# Tuning an antibody against a bacterial heme oxygenase

The target is a heme oxygenase from Sphingomonadales, an enzyme that converts heme to biliverdin. The binding site is mostly helical, mixing hydrophobic side chains with several arginines.

Target: MIAPSSARQALRRQTASDHDRVDQAYSTFDLRSRAGYRAFLRAQADPFLAVEAAIDRFDPAAILPDWPTRRRADLLREDLSDLGEPEPDPALLEIGAAERALGAIYVLEGSRLGGAMLARSVPPDLPGRFIRSTPAPQRWRTLIGLLDEHLVTPMQRDAAVDAAKEVFALFANSAERQKRTNDVE

Starting antibody Fv: VH: QVQLVQSGPEVKKPGASVKVSCKASGYTFTKYDISWVRQAPGQGLEWLGWINPYTRNKNYAQKFQGRVTMTTDTSTSTASMELRSLRSDDTAVYYCAREKFVFSFFGDRPSVWFSDPWGQGTLVTVSS VL: DIQMTQSPVSLSASVGDRVTITCRASQSVLDYLNWYQQKPGRAPKLLIYYASTLHTGGPSRFSGRGSETEFSLTISSLQPEDFATYYCQQVLGSTSTFGQGTKLEIK

A model of the two together, with the target as the first chain:
């Protein structure tokens, strides 16, 4: 079915295969075990921290004033530290345009909804600051509205889609590397 | 093939307790939660709660807090639900169901739980 | 605490009719809504999950729509085997609630 196009629908449709790759890569971590949960968080560490830091450096206040309230990097670092993981070493990334920042933010904020549902599987005695950081539904709706406001032309939407694909690839690549490390264990 | 086979009908007096069992086969028991749902005669479905067989995490509907206990035995792949201090309005068919999880990590395709399959149901009758 | 209200409570329709059943949530459940079919004397059976995804093997004449607080289940051409009671279920977070059910009678 083709409905009247929105920026959210364009992002969702055009990143569907990238999204599937990420879901495939992360679905193999057994969140019910300490080792699987640790690997799940470790796989996110470098890409999440790199992307969030890149959004911070871009400084998206003009298009998303509440961005500072959406950060989760400290929660992830604390959980990893509690699990005995070494300090992450994220790559330096740059976001060169507002449309690309929105694409990256779309991917990071979308994971919050999934995280809340996944937290049900994680043993309650494991550190869960990151995965239980559930946003209010209104923050997601605010973001979706801003996507439509700022991503009007096909060129603007393509820029956001391209950034979202790059972010998905970072996460998928990291998870695939983490699985190879776990196979050695 | 995936099956949930429940224990047979029970007749109880008010104030007693009942324990309904649910034996799973055809899948890895510890990979999925078990939920419990009841249906009074001629009425709709009422959710009681769920239990995770691996972590032992559980969550009960508030209406049943203090009266219900859900347990699992991984050596026999069996889930059990015990309801205490029975009243006549606890007369119902009690179902267990396997909770499946569709995983979605990123984007706006949220992860979702659903019940599939269901056990055949266990009639519990509470009467004087 | 999320209340799920279905309408109508019951309805009669003929084979071949297009039938729509609605489900309303007292607050947003996003897309976290499932539909179940229950035939008399039988356990419920999953029909649709995540508001609009037809469960594997389900008949293509069934479709789900909606988001947030308003949802519907549509049967595009009613068949005799569709005589059943239909329940919506919200699954937001760690708790769940069913609607009260809609009984579909044929003829």
């Amino acid at each position: 079915m083709i409905a009247p196009s929105s920026a959210r629908q364009a992002l969702r449709r055009q990143t569907a295969s990238d999204h599937d790759r990420v879901d495939q890569a992360y679905s193999t971590f057994d969140l019910r075990s300490r080792a699987g949960y640790r690997a799940f968080l470790r796989a996110q560490a470098d890409p999440f921290l790199a992307v969030e830091a890149a959004i911070d450096r871009f400084d998206p206040a003009a298009i998303l004033p509440d961005w500072p309230t959406r950060r989760r990097a400290d929660l992830l670092r604390e959980d990893l530290s509690d699990l005995g993981e070494p300090e992450p070493d994220p790559a330096l990334l740059e976001i060169g345009a507002a449309e690309r920042a929105l694409g990256a933010i779309y991917v990071l904020e979308g994971s919050r909804l999934g995280g809340a549902m996944l937290a049900r599987s994680v043993p309650p005695d494991l550190p869960g600051r990151f995965i239980r950081s559930t946003p209010a539904p209104q923050r997601w709706r605010t973001l979706i509205g801003l996507l439509d406001e700022h991503l009007v032309t096909p060129m603007q939407r393509d820029a956001a889609v391209d950034a979202a694909k790059e972010v998905f690839a970072l996460f998928a690549n990291s998870a695939e590397r983490q699985k190879r490390t776990n196979d050695v264990e | 093939q995936v099956q949930l086979v429940q224990s047979g009908p029970e007749v109880k007096k008010p104030g007693a307790s009942v324990k309904v069992s649910c034996k799973a086969s055809g899948y890895t028991f510890t990979k999925y939660d078990i939920s419990w749902v009841r249906q009074a005669p001629g009425q709709g479905l009422e959710w009681l709660g769920w239990i995770n067989p691996y972590t032992r995490n559980k969550n009960y509907a508030q209406k049943f807090q203090g009266r219900v206990t859900m347990t699992t035995d991984t050596s026999t792949s069996t889930a059990s639900m015990e309801l205490r201090s029975l009243r006549s309005d606890d007369t119902a068919v009690y179902y267990c169901a396997r909770e499946k999880f569709v995983f979605s990590f990123f984007g706006d395709r949220p992860s979702v739980w659903f019940s599939d399959p269901w056990g055949q149901g266990t009639l519990v009758t509470v009467s004087s | 605490d999320i209340q799920m209200t279905q309408s109508p409570v019951s309805l009669s329709a003929s084979v071949g009719d297009r039938v729509t059943i609605t489900c309303r949530a007292s607050q947003s459940v996003l897309d976290y809504l499932n539909w179940y079919q229950q035939k008399p004397g039988r356990a419920p059976k999953l029909l649709i999950y995540y508001a609009s995804t037809l469960h594997t093997g389900g008949p293509s004449r069934f479709s789900g729509r909606g988001s947030e607080t308003e949802f519907s289940l549509t049967i595009s051409s009613l068949q005799p085997e569709d005589f059943a009671t239909y329940y919506c279920q919200q699954v937001l977070g760690s708790t769940s609630t069913f609607g009260q059910g809609t009984k579909l009678e044929i003829k």

Binder residues are marked HC (heavy chain) or LC (light chain) and numbered sequentially along each chain; unmarked residues are the target's. Every structure and outcome here is computed, not measured. Each trial modifies the baseline, the best design so far.

## HC Asp108 to Glu, HC Arg109 to Pro, LC Ser94 to Glu

Q: HC Asp108 pairs with Arg8 and Arg12, HC Arg109 with Asp20 and Asp23, and LC Ser94 has no steady partner. Do these substitutions enhance predicted binding?

A: Yes, and they become the baseline. HC Glu108 keeps the Arg8 salt bridge and gains a backbone hydrogen bond to His19. HC Pro109 loses both bridges and LC Glu94 stays unengaged, so the gain has no obvious explanation.

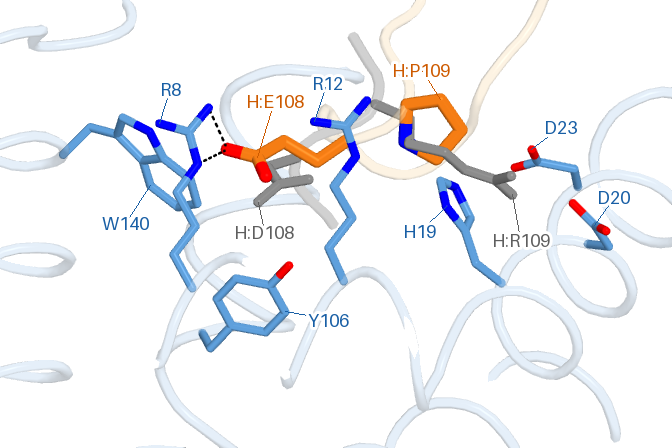
HC Asp108 to Glu and HC Arg109 to Pro (old gray, new orange) near target Arg8, Arg12 and His19 (blue). Throughout, dashed lines are the polar contacts of just the one model drawn; the discussion ignores those that don't recur across predictions.

## HC Lys31 to Trp, HC Trp50 to Glu, HC Phe106 to His

Q: HC Lys31 grazes Arg32, HC Trp50 rests against Arg120, and HC Phe106 contacts His19, Ser111 and Phe168. Is this trio likely to strengthen binding?

A: No, it probably weakens it greatly, and no reliable complex emerges. Losing two large hydrophobic rings may be responsible.

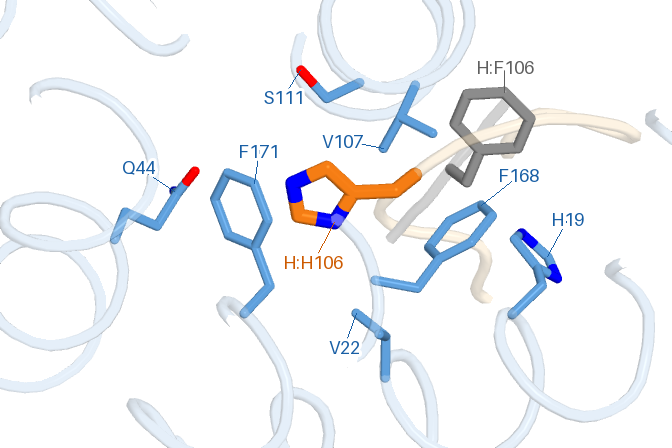
HC Phe106 to His near His19, Val107 and Phe168.

## HC Asp33 to Gln, HC Ser111 to Leu

Q: HC Asp33 bridges to Arg120, and HC Ser111 touches Met117. Is the pair predicted to help or hurt?

A: It hurts badly, leaving the binder's placement uncertain. Glutamine cannot form the salt bridge, and leucine may crowd Met117.

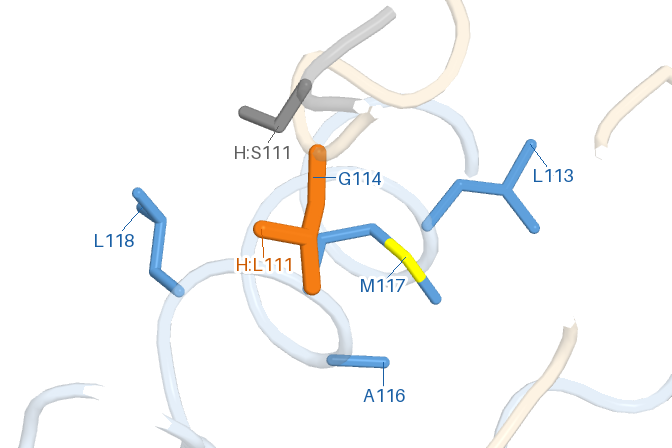
HC Ser111 to Leu, overlaid on the baseline pose, near Met117 and Leu118.

## HC Phe103 to His, LC Gly93 to Phe

Q: HC Phe103 lies against Asp23, Tyr26, Ser27 and Leu118, while LC Gly93 skims Met117. Does this variant enhance modelled binding?

A: Yes, and both substitutions carry forward. HC His103 contacts Gly114 and Leu118, and LC Phe93 reaches Pro135 and Pro137. Aromatic rings stack well on prolines, which may explain the gain.

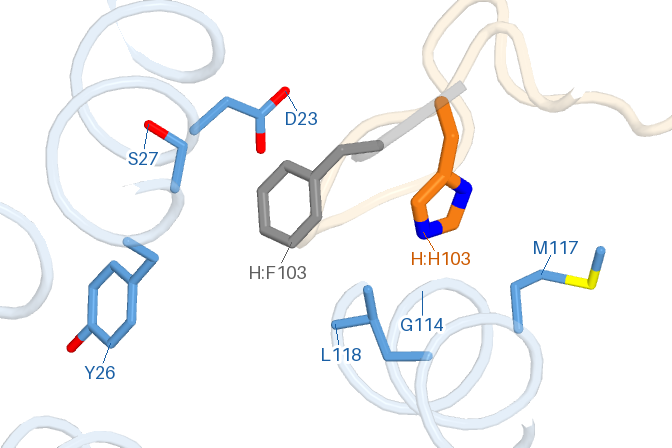
HC Phe103 to His near Tyr26, Gly114 and Leu118.

## HC Tyr54 to Lys, HC Gly107 to Val

Q: HC Tyr54 leans on Arg32, and HC Gly107 brushes His19, Gly110 and Ser111. How would binding shift?

A: It would likely weaken sharply. With no dependable model of the complex, the cause is unclear.

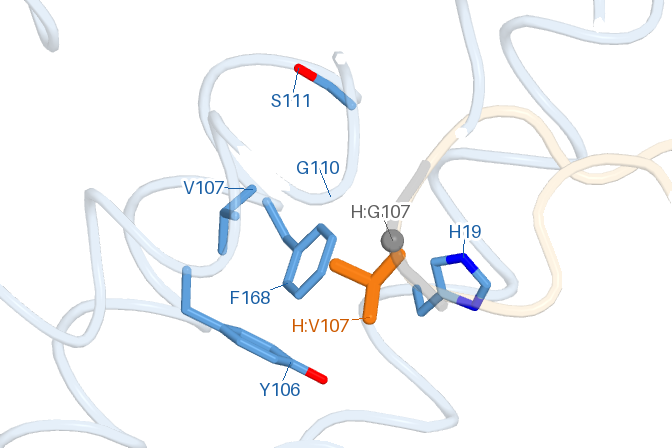
HC Gly107 to Val near His19, Gly110 and Ser111.

## HC Tyr54 to Ser, LC Asp31 to Trp, LC Tyr32 to His

Q: HC Tyr54 contacts Arg32, LC Asp31 pairs with Arg8 and Arg12, and LC Tyr32 grazes Leu113. Is predicted binding enhanced?

A: No, it is diminished. HC Ser54 still touches Arg32, but LC His32 has no steady partner. LC Trp31 merely rests on Arg8, and the lost salt bridges are a plausible cost.

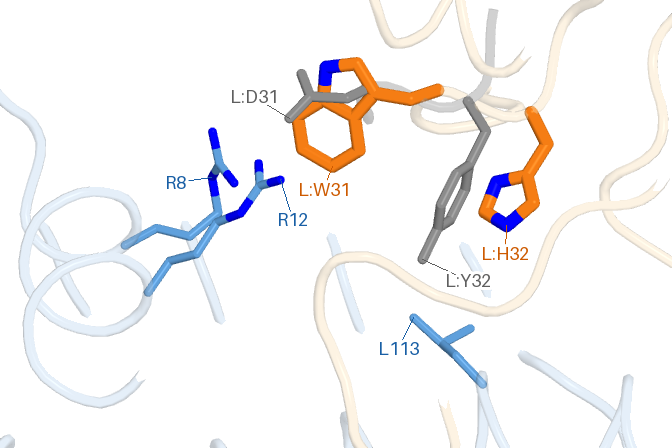
LC Asp31 to Trp and LC Tyr32 to His near Arg8, Arg12 and Leu113.

## HC His103 to Phe, LC Asp31 to Arg

Q: HC His103 touches Gly114 and Leu118, and LC Asp31 bridges to Arg8 and Arg12. Are these substitutions likely to strengthen binding?

A: No, they probably weaken it. HC Phe103 recovers its original contacts, but LC Arg31 finds no partner, perhaps repelled by the target's arginines.

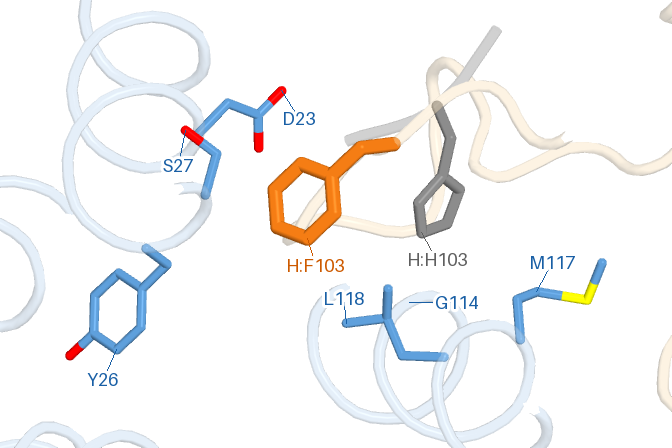
HC His103 to Phe near Asp23, Tyr26 and Leu118.

## HC Phe105 to Tyr, HC Pro109 to Arg

Q: HC Phe105 nestles among Tyr26, Phe40 and Leu118, and HC Pro109 skims Arg12 and His19. Should we expect this pair to help or hurt?

A: It is expected to hurt. HC Arg109 bridges to Asp20, but HC Tyr105 loses Tyr26. Its hydroxyl may suit this hydrophobic pocket poorly, though either substitution could be responsible.

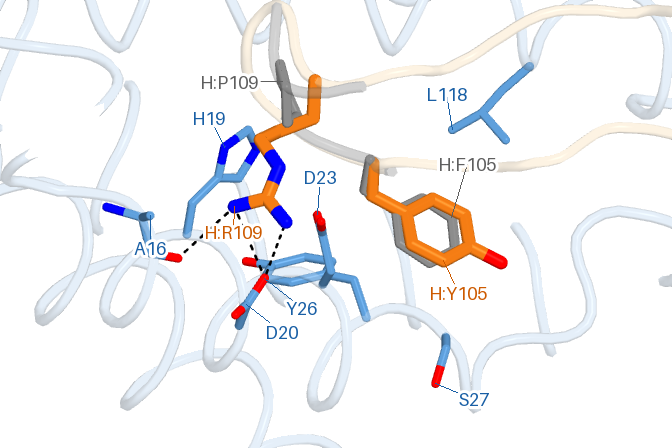
HC Phe105 to Tyr and HC Pro109 to Arg near His19, Asp20 and Tyr26.

## HC Asn52 to Ile, HC Thr55 to Asp

Q: Both original residues hydrogen-bond to the Arg120 backbone, and HC Thr55 also lies along Ser121 to Pro123. Does this variant enhance computed binding?

A: No, it reduces it. HC Ile52 touches Arg32 and Ser121, while HC Asp55 disengages. The lost hydrogen bonds probably outweigh the new contacts around Arg32.

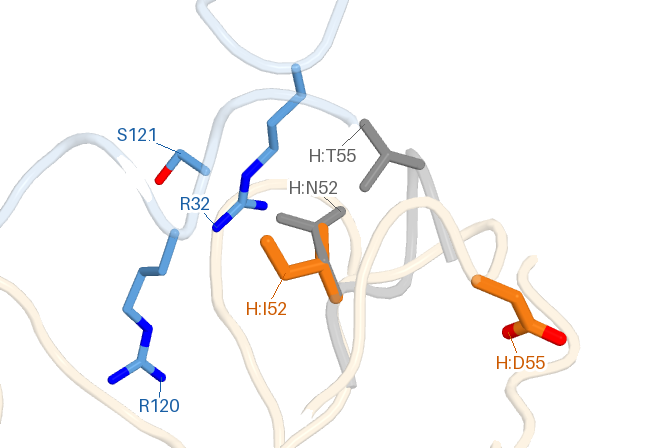
HC Asn52 to Ile and HC Thr55 to Asp near Arg32 and Arg120, with the old binder overlaid on the new pose.

## HC Tyr54 to Lys, HC His103 to Phe, HC Gly107 to Val, LC Asp31 to Glu

Q: HC Tyr54 contacts Arg32, HC His103 touches Gly114 and Leu118, HC Gly107 brushes Gly110, and LC Asp31 pairs with Arg8 and Arg12. How would binding shift?

A: It would probably strengthen, and all four join the baseline. The pose moves: HC Lys54 bridges to Asp30, HC Phe103 meets Tyr26, and LC Glu31 only grazes Arg8. HC Val107 fits against Leu113 and Trp140, its backbone hydrogen-bonding to Gly110. HC Lys54 and HC Val107 fared badly as a pair, so their value seems to depend on context.

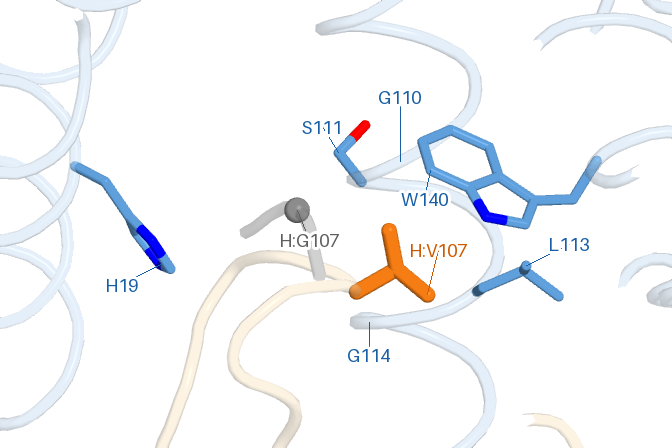
HC Gly107 to Val near Gly110, Leu113 and Trp140.

## HC Lys100 to Tyr, HC Pro109 to Gly

Q: HC Lys100 has no steady target contact, and HC Pro109 rests on His19. Is modelled binding enhanced?

A: Yes, and both are kept. HC Tyr100 stays unengaged and HC Gly109 only skims His19. Any benefit seems indirect, perhaps through loop shape, as HC Phe101 gains contact with Met117 and HC Ser104 hydrogen-bonds to Asp23.

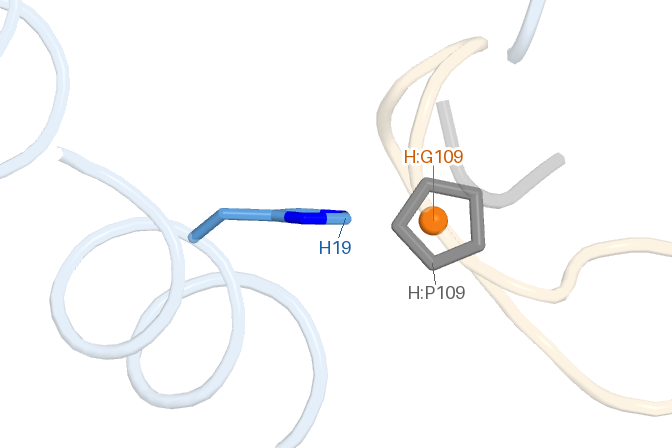
HC Pro109 to Gly beside His19.

## HC Lys54 to Trp, HC Val107 to Leu, LC Glu31 to Val

Q: HC Lys54 pairs with Asp30, HC Val107 contacts Gly110, Leu113 and Trp140, and LC Glu31 now bridges to Arg12. Is this set likely to strengthen binding?

A: No, it probably weakens it greatly. Both salt bridges vanish, HC Leu107 loses Trp140, and bridges to Arg32 and Arg120 break elsewhere. Lost charge pairing is a likely contributor.

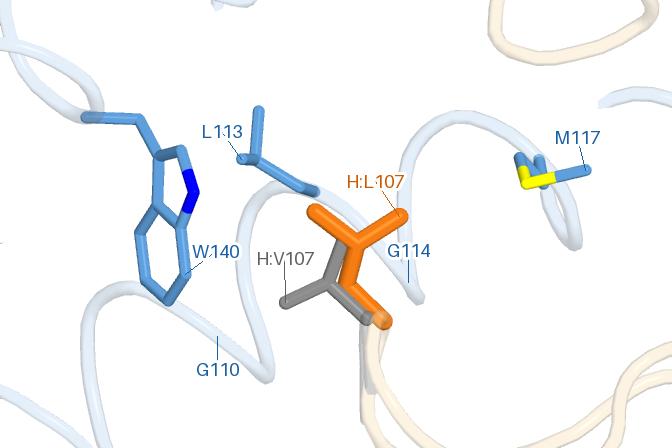
HC Val107 to Leu near Gly110, Leu113 and Trp140.

## HC Lys31 to Phe, HC Tyr32 to His, HC Asp33 to Pro, HC Ser111 to Trp

Q: The HC Lys31 backbone hydrogen-bonds to Arg32, which HC Tyr32 grazes. HC Asp33 bridges to Arg32 and Arg120, and HC Ser111 skims Met117. Are these substitutions predicted to help or hurt?

A: They hurt severely, and no trustworthy pose results. Again, removing HC Asp33 coincides with enlarging HC Ser111, so their effects cannot be separated.

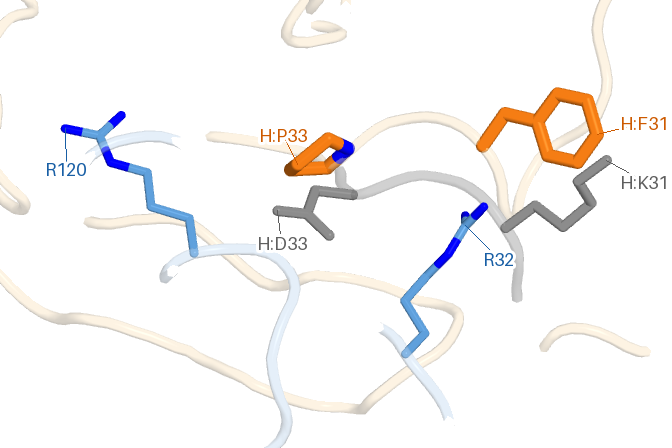
HC Asp33 to Pro and HC Lys31 to Phe near Arg32 and Arg120.

## HC Phe101 to Leu, HC Ser111 to Gly, HC Val112 to Thr

Q: HC Phe101 covers Met117 and Leu118, while HC Ser111 and HC Val112 brush Met117. Does this variant enhance predicted binding?

A: Yes, by a wide margin, making it the baseline. HC Leu101 keeps Leu118, HC Gly111 has no steady contact, and HC Thr112 still grazes Met117. No added contact explains the gain, but less bulk may let the loop settle against this helix.

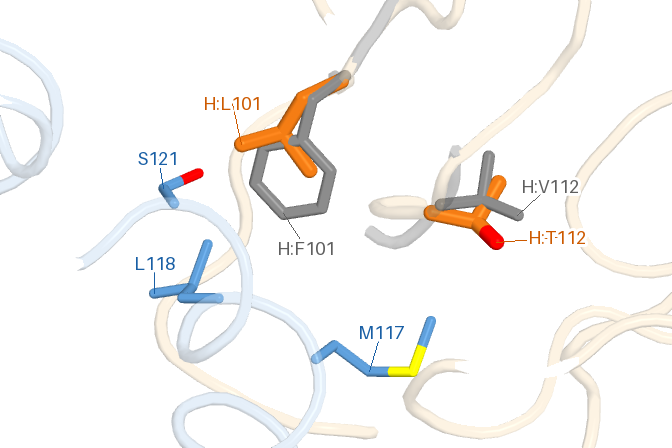
HC Phe101 to Leu and HC Val112 to Thr near Met117 and Leu118.

## HC Glu108 to Leu, LC Tyr32 to Arg, LC Glu94 to Gly

Q: HC Glu108 bridges to Arg8 and Arg12 and hydrogen-bonds to Tyr106. LC Tyr32 rests on Met117, and LC Glu94 on Arg120. How would binding shift?

A: It would likely weaken. LC Arg32 keeps Met117, but LC Gly94 only skims Arg120. HC Leu108 retains packing without the polar bonds, suggesting that charge matters here.

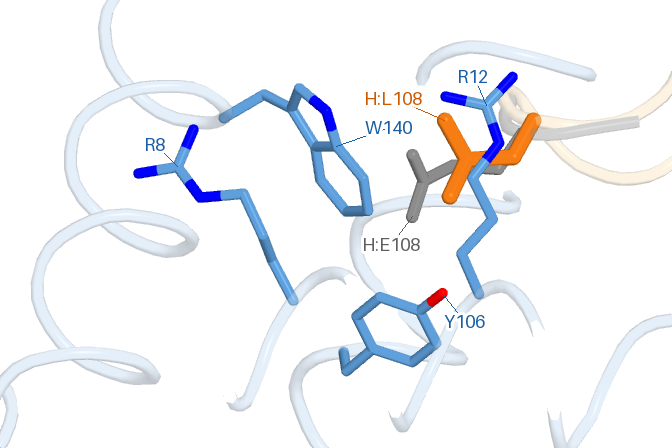
HC Glu108 to Leu near Arg8, Arg12, Tyr106 and Trp140.

## The overall best design

The baseline with HC Leu101, HC Gly111 and HC Thr112 has a confidently modelled interface and far better predicted binding than the start.

Final sequence: VH: QVQLVQSGPEVKKPGASVKVSCKASGYTFTKYDISWVRQAPGQGLEWLGWINPKTRNKNYAQKFQGRVTMTTDTSTSTASMELRSLRSDDTAVYYCAREYLVFSFFVEGPGTWFSDPWGQGTLVTVSS VL: DIQMTQSPVSLSASVGDRVTITCRASQSVLEYLNWYQQKPGRAPKLLIYYASTLHTGGPSRFSGRGSETEFSLTISSLQPEDFATYYCQQVLFETSTFGQGTKLEIK

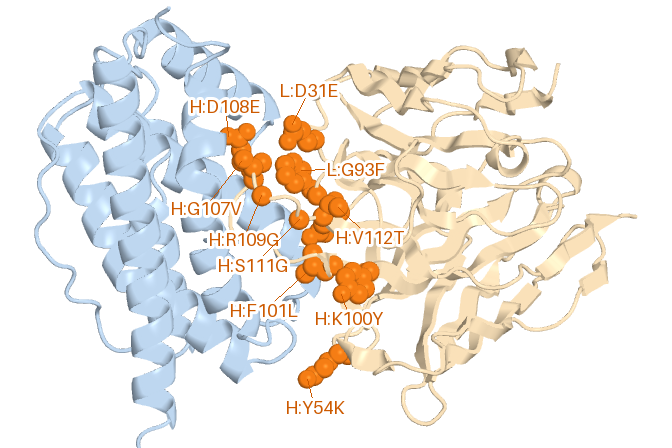
The final complex, with the target pale blue, the binder pale orange and substituted side chains as orange spheres.

## What this target wants

The predictions favor acids facing the target's arginines: HC Glu108 at Arg8 and Arg12, LC Glu31 at Arg12, HC Asp33 at Arg32 and Arg120, and HC Glu99 at Arg120. Nearby, HC Lys54 complements Asp30 and HC Asn52 supplies hydrogen bonds.

They also favor a hydrophobic HC loop tip, with phenylalanines at HC 103, 105 and 106 against Tyr26, Phe171 and Phe168, and HC Val107 against Leu113 and Trp140. LC Phe93 covers Pro137, and HC Trp50 lies on Arg120. Modest side chains appear to suit HC 101, 109 and 111.

The predictions argue against removing those acids, making HC 105 or 106 more polar, or enlarging HC 111. Because every trial combines substitutions, each single-position preference remains an inference.